User: Which sequences are we working with?

Expert: The target is succinate dehydrogenase, an enzyme that links the citric acid cycle to the respiratory chain; the sequence shown may be only one domain of it.

Target: MRKILLLTLLLAACSTQSQDAIARGAARSTVTKIVVDRFPGAPVEPVLDCVIDNASATQIYALAADTIGGPTESSIQIVADVVQKPETITCLSTTGLAAVLSGAGA

The binder is a nanobody of 117 residues, numbered here sequentially along the chain.

Starting binder: QVQLVESGGGLVQAGGSLRLSCAASGISVIFLIVAWYRQDPGKQRALVARIDYDGSTTYDDSVKGRFTISRDNAKNTVHLQMNSLKPEDTAVYYCNADLGDLGPPYWGQGTQVTVSS

Structure prediction before any mutation:
């Protein structure tokens, strides 16, 4: 019964909204590998959230395609492109400030 | 959007000290690799000091033991403590920051440091 429900959710991924949600999860795995490798010591979660939230659908699907086998140069370039977007920079500013204030006992 | 503003430069006698500050806006410094560069007239900018995400630092050999780079996350600022200054430390000092290999570099306007003998 629960395995059939999981199969139904995978079939529902054919809709645009379901495909986007599944692709975002897979893309998050690829971005995690890039961030951990290229941002050693940085707070990973805010960077992941900001990248995924501000990537285009095309970029998300490309990142999702690299979930198995590790990130390619193409995926690293996609993350770099997204990080450079003004929306992403604003996200990192807002999220970084909140993290500092929470960590400082705000 | 992202701005870096240097301060703390000026004229100082040899053997003296200056503390340079680089205030970031538009992004938290916790996401930045920050460095200080210097530029002599007619030359390319040269690395003086760098601080990475994990707090590890790199210094040019000419300033090791005299300069200290540090990051203040709460004030969103990076500092360069310059001690035992020499006339050859005279230059324009620039704050530089980037998102590692994933982002464009950002530069401040520069601050003049002049060390008189």
């Amino acid at each position: 019964m629960r395995k059939i429900l999981l199969l139904t959710l995978l079939l529902a991924a054919c809709s645009t909204q379901s495909q986007d949600a599944i692709a975002r999860g897979a893309a998050r795995s690829t971005v995690t590998k890039i961030v951990v490798d290229r941002f050693p010591g940085a707070p990973v979660e805010p960077v992941l959230d900001c990248v995924i939230d501000n990537a285009s659908a095309t970029q998300i699907y490309a990142l999702a395609a690299d979930t198995i086998g590790g990130p390619t140069e193409s995926s690293i370039q996609i993350v770099a492109d997204v990080v450079q977007k003004p929306e992403t920079i604003t996200c990192l500013s807002t999220t970084g400030l909140a993290a500092v204030l929470s960590g400082a006992g705000a | 959007q992202v701005q870096l503003v240097e301060s703390g430069g000026g004229l100082v006698q040899a053997g003296g000290s200056l503390r340079l500050s680089c205030a970031a806006s538009g992004i938290s410094v916790i996401f930045l690799i920050v460095a200080w560069y210097r530029q002599d007239p007619g030359k390319q900018r040269a690395l003086v000091a760098r601080i990475d995400y994990d707090g590890s630092t790199t210094y040019d050999d000419s300033v090791k033991g005299r300069f200290t780079i540090s990051r203040d996350n709460a004030k969103n600022t990076v500092h360069l403590q310059m001690n035992s200054l020499k006339p050859e430390d005279t230059a324009v000092y620039y704050c530089n920051a980037d998102l590692g290999d994933l982002g464009p570099p950002y530069w401040g306007q520069g601050t003049q440091v002049t060390v008189s003998s």

User: Where does the binder sit?

Expert: On a largely greasy surface built from target helices and a loop. Binder CDR1 residues I27, S28, I30 and F31 lie near target L92 and G96, with F31 also reaching P43, P46 and V47. CDR2 contributes Y53, against target F39. In CDR3, L99 and L102 rest on hydrophobic target residues including F39, while D101 forms a salt bridge with target R38. The structures and the binding effects here are all computed estimates, and only experiments could confirm them.

User: True or false: relative to the baseline, F31->I in CDR1 would favor binding to the target.

Expert: False; it is predicted to disfavor binding. F31 touches target P43, P46, V47, L92 and G96. The model gives no dependable placement for I31, so its own contacts are unknown. Isoleucine is smaller and not aromatic, so it may cover this broad patch less well in this pose. The baseline keeps F31.

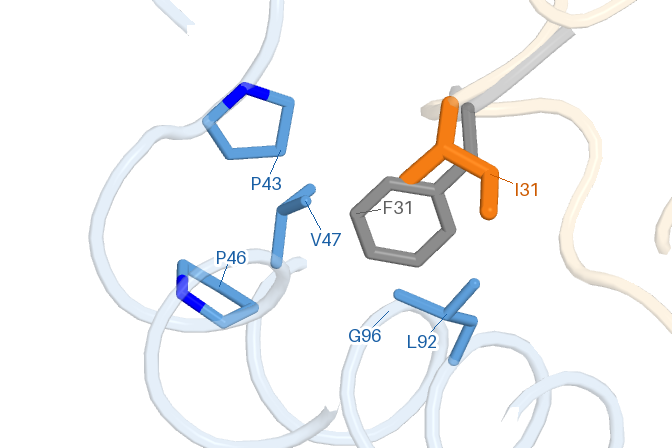
Close-up of F31->I, with the old side chain in gray, the new one in orange and target residues P43, P46, V47, L92 and G96 in blue. Only one of the repeated predictions is pictured each time, with dashes for its possible hydrogen bonds; the text goes by what most predictions agree on, which may be fewer bonds.

User: Next is a double mutant: I27->K in CDR1 with G103->F in CDR3. Is it favourable or unfavourable for binding?

Expert: Unfavourable, by prediction. I27 sits against target I89 and L92, while G103 only grazes target Q84. Neither new side chain is placed reliably. A charged lysine is a poor match for two greasy residues, which may contribute, but the mutations are made together and the blame can't be divided. The baseline is unchanged.

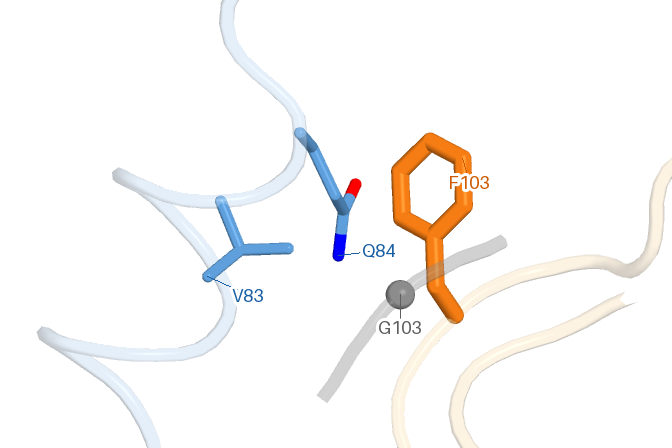
Close-up of G103->F laid onto the earlier design's pose, with target residues V83 and Q84.

User: In which direction does S28->N, in CDR1, shift affinity for the target?

Expert: Downward; affinity likely drops. The small S28 lies against target G96, and where N28 would settle is unclear. Asparagine is larger as well as polar, so crowding is possible, though the contacts don't establish it. S28 stays.

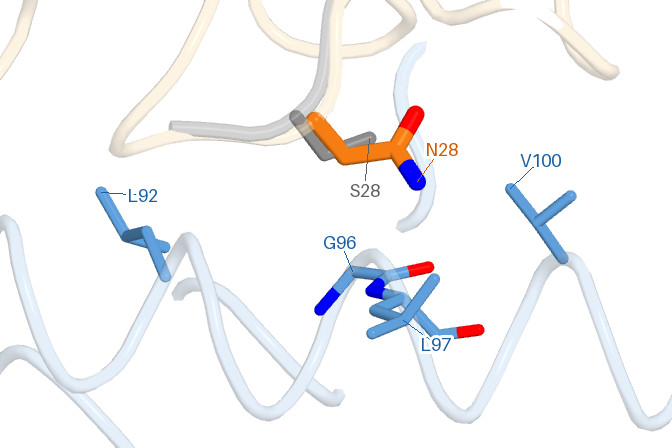
Close-up of S28->N laid onto the earlier design's pose, with target residues L92, G96, L97 and V100.

User: How's binding affected by F31->I together with L102->F in CDR3?

Expert: Negatively, according to the prediction. F31 has the broad contacts already described, and L102 lies on target R38, F39, V79 and A80. Neither replacement has a trustworthy position. F31->I is also predicted to hurt by itself, so this result says little about F102. Both original residues remain in the baseline.

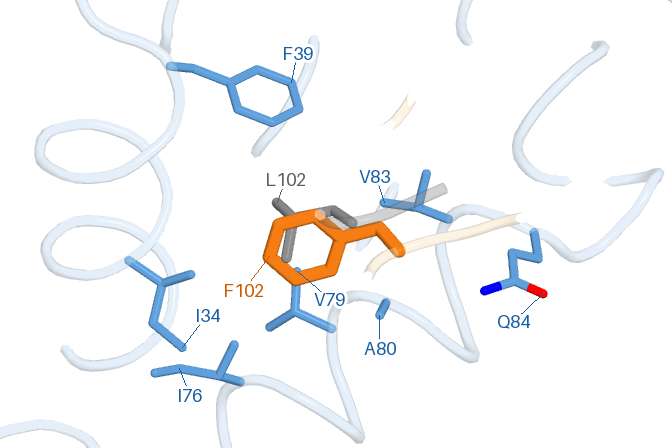
Close-up of L102->F laid onto the earlier design's pose, with target residues I34, F39, I76, V79, A80, V83 and Q84.

User: If we make D54->S in CDR2, do we lose affinity?

Expert: No, affinity is expected to hold about level. D54 has only a glancing contact with target G41, and S54 has similarly light ones with P40 and G41. I27 loses its contact with target I89, without a visible cost in the prediction. Swapping charge for a small polar group probably matters little at such a marginal position. With no gain, D54 stays in the baseline.

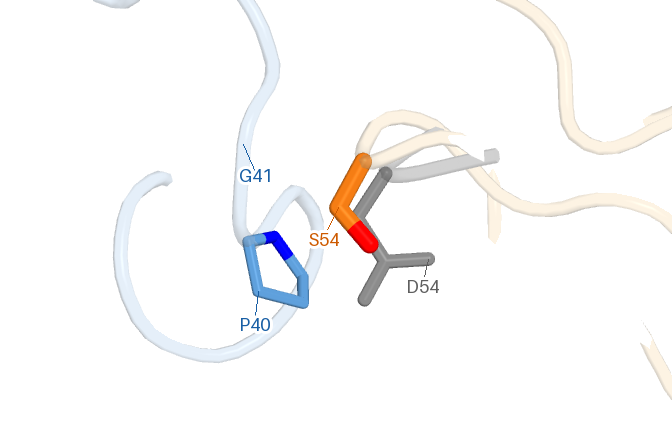
Close-up of D54->S, with target residues P40 and G41.

User: True or false: relative to the baseline, G100->F in CDR3 would favor binding.

Expert: True, as a prediction. G100 has no steady contact with the target, whereas F100 rests on target F39, V47 and V83. P104 gives up its contact with target Q84. The likely benefit is a large aromatic side chain meeting hydrophobic residues where glycine offers none. F100 joins the baseline.

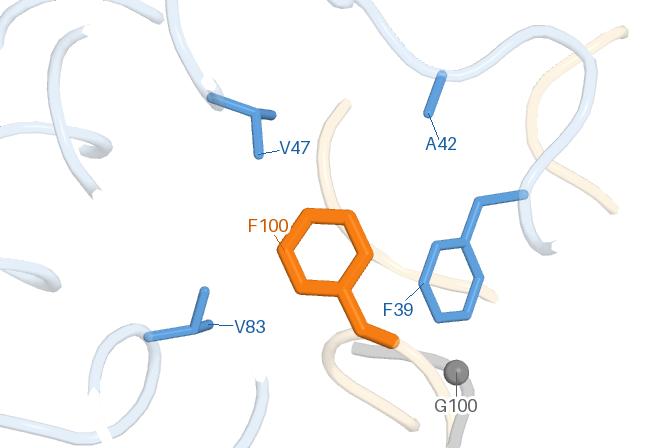
Close-up of G100->F, with target residues F39, A42, V47 and V83.

User: With F100 in place, is S28->N plus F31->D favourable or unfavourable?

Expert: Unfavourable, and by a large predicted margin. S28 touches target G96, and F31 covers P43, P46, V47, L92 and G96. Neither N28 nor D31 gets a clear placement. Putting a negative charge where an aromatic ring met mostly greasy residues is a plausible reason, though the pair doesn't separate the two effects. The baseline keeps S28 and F31.

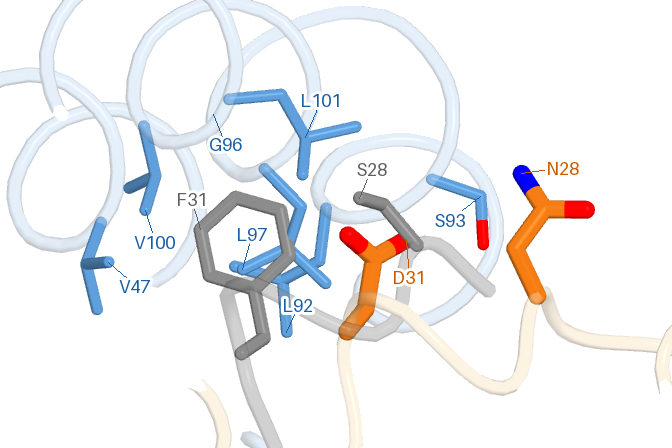
Close-up of F31->D and S28->N, with target residues V47, L92, S93, G96, L97, V100 and L101.

User: In which direction do D54->Y and L102->Y together shift affinity?

Expert: Downward; affinity likely falls. D54 just brushes target P40 and G41, while L102 now packs against target I76 and A80. The new contacts of both tyrosines are uncertain. A polar hydroxyl may suit the greasy spot under L102 poorly, but D54->Y could also be at fault. Neither mutation is carried forward.

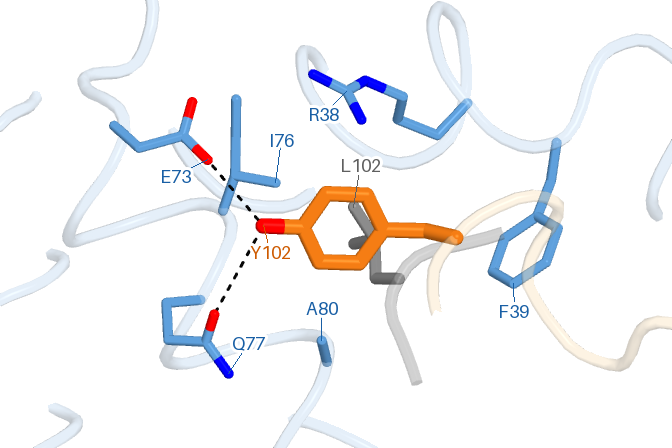
Close-up of L102->Y, with target residues R38, F39, E73, I76, Q77 and A80.

User: How's binding affected by G26->P in CDR1 combined with F100->T in CDR3?

Expert: Negatively, the model suggests. G26 makes only light contact with target I89 and S93; F100 packs on F39, V47 and V83. Neither P26 nor T100 is confidently positioned. Threonine is smaller and more polar than phenylalanine, so lost hydrophobic cover may be part of it, but G26->P isn't tested separately. G26 and F100 stay.

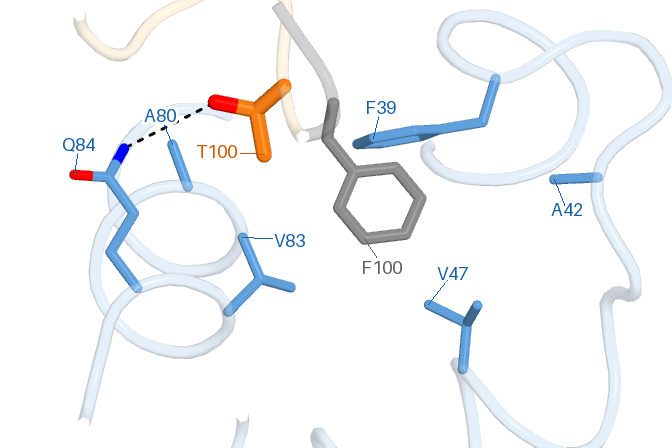
Close-up of F100->T, with target residues F39, A42, V47, A80, V83 and Q84.

User: If we make L102->F alone, with F100 already present, do we lose affinity?

Expert: No, we are predicted to gain it, and by a lot. L102 contacts target I76 and A80; F102 contacts F39, V79, A80 and V83. D101 also gains a contact with target F39. The larger aromatic side chain probably covers more of this hydrophobic surface. F102 enters the baseline alongside F100.

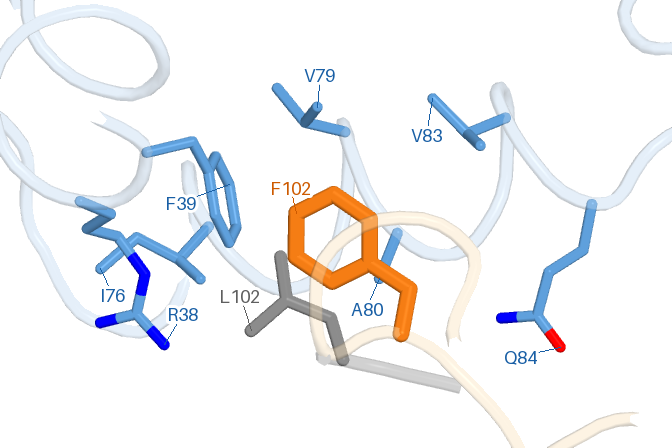
Close-up of L102->F, with target residues R38, F39, I76, V79, A80, V83 and Q84.

User: True or false: relative to the baseline, P104->Y in CDR3 would favor binding.

Expert: False; it is predicted to disfavor binding strongly. P104 barely meets target Q84, and Y104 actually makes a fuller contact there. Meanwhile, D101 loses both its salt bridge with target R38 and its contact with F39. Losing that charge pairing may outweigh the local gain. P104 stays.

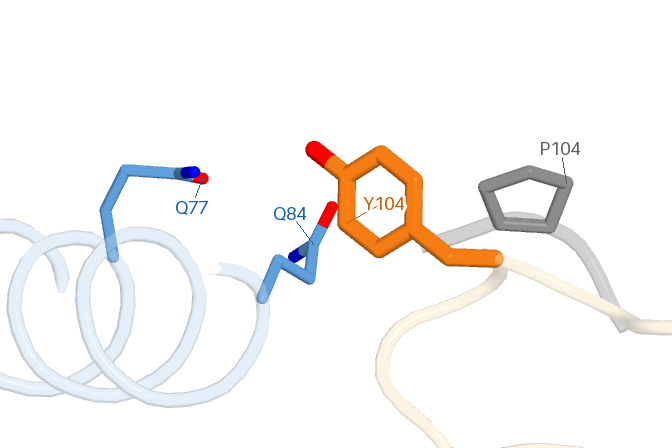
Close-up of P104->Y, with target residues Q77 and Q84.

User: Is F31->I paired with G103->V favourable or unfavourable in this baseline?

Expert: Favourable, in the prediction. F31 touches P43, P46, V47, L92 and G96 on the target; I31 instead contacts F39 and L92, and its backbone hydrogen-bonds to R38. G103 only skims Q84, while V103 packs on A80 and Q84. The binder also shifts: V2 and I27 now reach target I89, and the S28 backbone hydrogen-bonds to S93, while I27, S28 and I30 drop some earlier contacts. V103's added hydrophobic surface may help, but the pair gives neither mutation sole credit. F31->I looked unfavourable in the starting design, so its effect seems to depend on context. I31 and V103 both join the baseline.

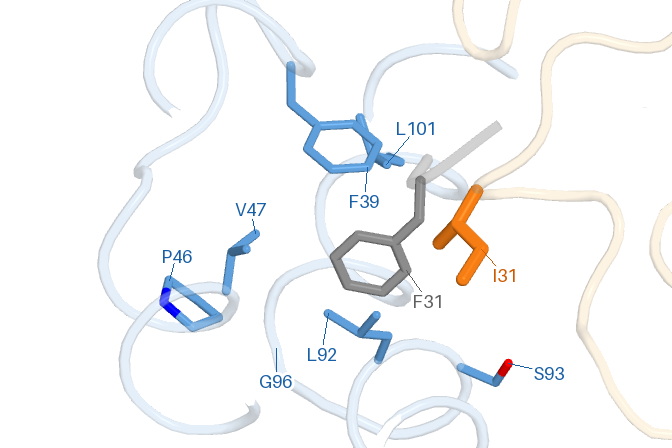
Close-up of F31->I, with target residues F39, P46, V47, L92, S93, G96 and L101.

User: In which direction does F102->Y shift affinity?

Expert: Downward; affinity likely drops sharply. In the shifted pose F102 packs against target I34, V35, I76, V79 and A80. Y102 hydrogen-bonds to target E73 and touches I76, Q77 and A80, but loses I34, V35 and V79. The pose moves again, and V2 leaves I89. One added hydroxyl probably makes the side chain too polar for this greasy pocket, new hydrogen bond or not. F102 stays.

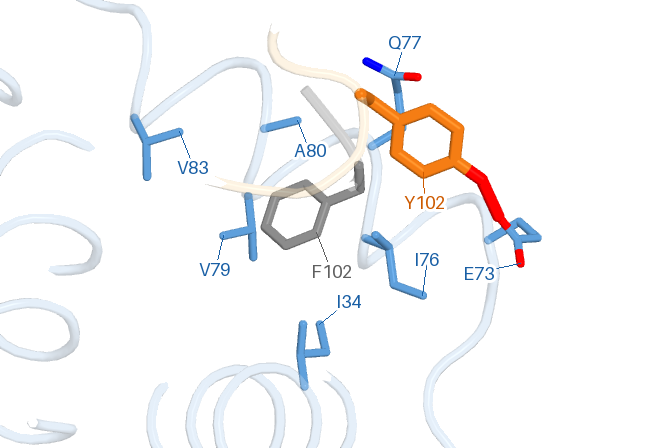
Close-up of F102->Y, with target residues I34, E73, I76, Q77, V79, A80 and V83.

User: How's binding affected by F100->G?

Expert: Very negatively, by prediction. F100 now packs on target V35, R38 and V83. G100 has no reliably modelled contacts, and glycine has no side chain to replace the lost ring. F100 remains.

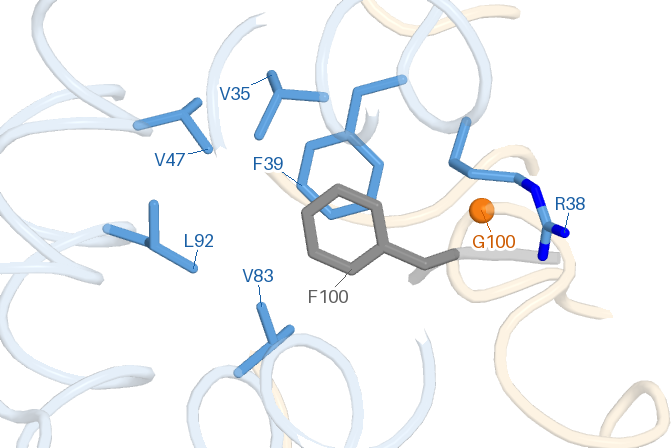
Close-up of F100->G, with target residues V35, R38, F39, V47, V83 and L92.

User: If we make F100->I instead, do we lose affinity?

Expert: Yes, affinity is predicted to fall heavily. F100 contacts V35, R38 and V83 on the target, while I100 touches only F39. The pose shifts and I31 loses its backbone hydrogen bond to R38, though L99 gains V83 and I30 gains L97 and V100. Isoleucine is hydrophobic, but its smaller, non-aromatic side chain apparently can't stand in for phenylalanine. The baseline keeps F100.

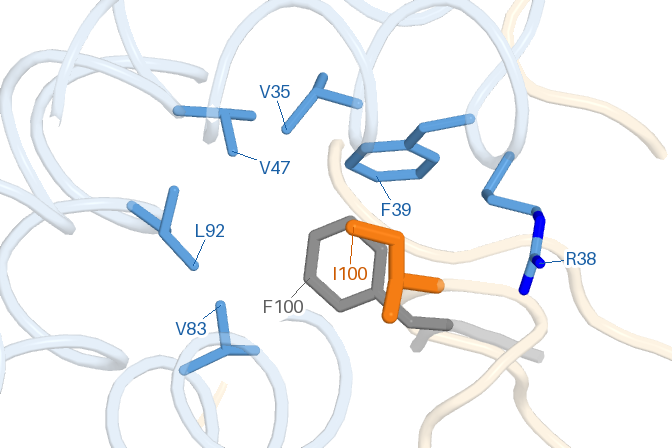
Close-up of F100->I, with target residues V35, R38, F39, V47, V83 and L92.

User: True or false: relative to the baseline, I30->S plus I33->T, both in CDR1, would favor binding.

Expert: True, the model predicts. I30 contacts target A98, L101 and S102; S30 keeps only S102, while neighboring I31 picks up A98 and L101. I33 packs on R38, and T33 hydrogen-bonds to it. D52 gains a salt bridge with R38 too. Polar and charged partners suit an arginine, which may explain the gain, though the two mutations aren't separated. S30 and T33 both enter the baseline.

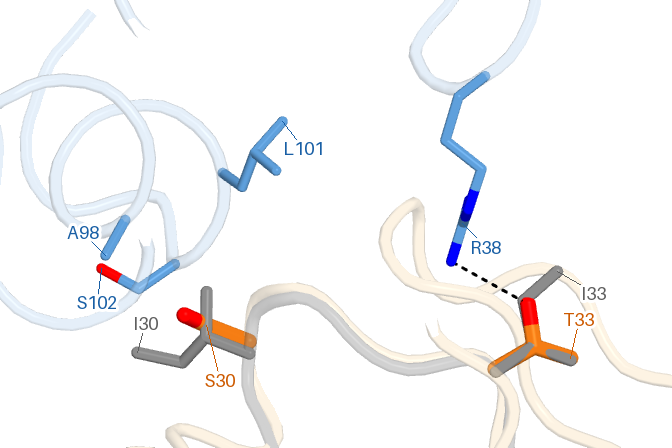
Close-up of I30->S and I33->T, with target residues R38, A98, L101 and S102.

User: Is L32->F, also in CDR1, favourable or unfavourable?

Expert: Unfavourable, with a large predicted loss. L32 barely meets target R38, and the placement of F32 is unclear. The contacts don't explain so large an effect. L32 stays.

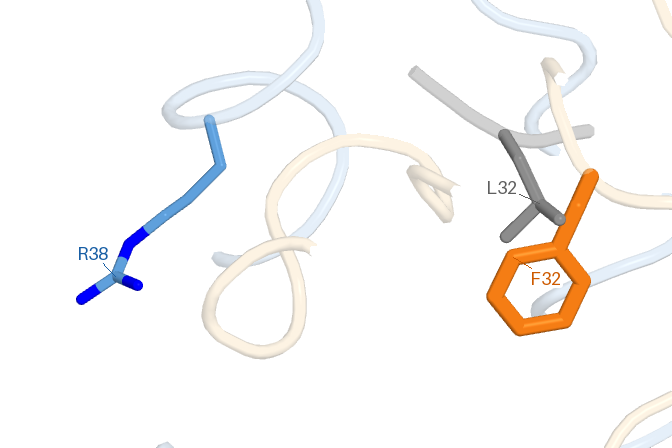
Close-up of L32->F, with target residue R38.

User: So which design is the best overall?

Expert: The baseline carrying S30, I31, T33, F100, F102 and V103. It is predicted to bind far better than the starting design.

Best design: QVQLVESGGGLVQAGGSLRLSCAASGISVSILTVAWYRQDPGKQRALVARIDYDGSTTYDDSVKGRFTISRDNAKNTVHLQMNSLKPEDTAVYYCNADLFDFVPPYWGQGTQVTVSS

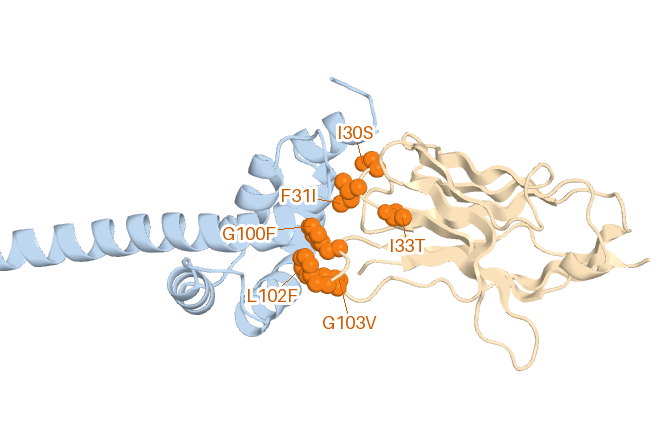
The whole final complex, with the target in pale blue, the binder in pale orange and the side chains that differ from the start shown as orange spheres.

User: What does this target want from a binder?

Expert: The predictions favor two phenylalanines in CDR3. F100 covers target V35, R38 and V83; glycine and isoleucine there each look much worse. F102 fills the pocket of I34, I76, V79 and A80, where tyrosine, only a hydroxyl different, is strongly disfavored. Beside them, V103 packs on A80 and Q84, though its benefit is only seen together with I31.

Target R38 calls for polar or negatively charged partners. In the final model T33 hydrogen-bonds to it, D52 forms a salt bridge, and the backbones of I31, D98 and L99 hydrogen-bond to it as well. S30 arrives with T33, so its own value is unproven.

At the edge, small S28 is worth keeping, as its backbone hydrogen-bonds to S93 and asparagine is disfavored there. Position 31 depends on context: phenylalanine suits the starting pose, isoleucine the later one, and aspartate appears only in a poor pair. Y53 and N73 also contribute, each with a side-chain hydrogen bond to the target's backbone, at P40 and S102 respectively, but neither is varied here.

What to avoid is shrinking F100, adding polarity at F102, or replacing P104 with tyrosine or L32 with phenylalanine. Lysine at 27 is also suspect, though it is only tried alongside another change. D54 tolerates serine, so it offers little leverage.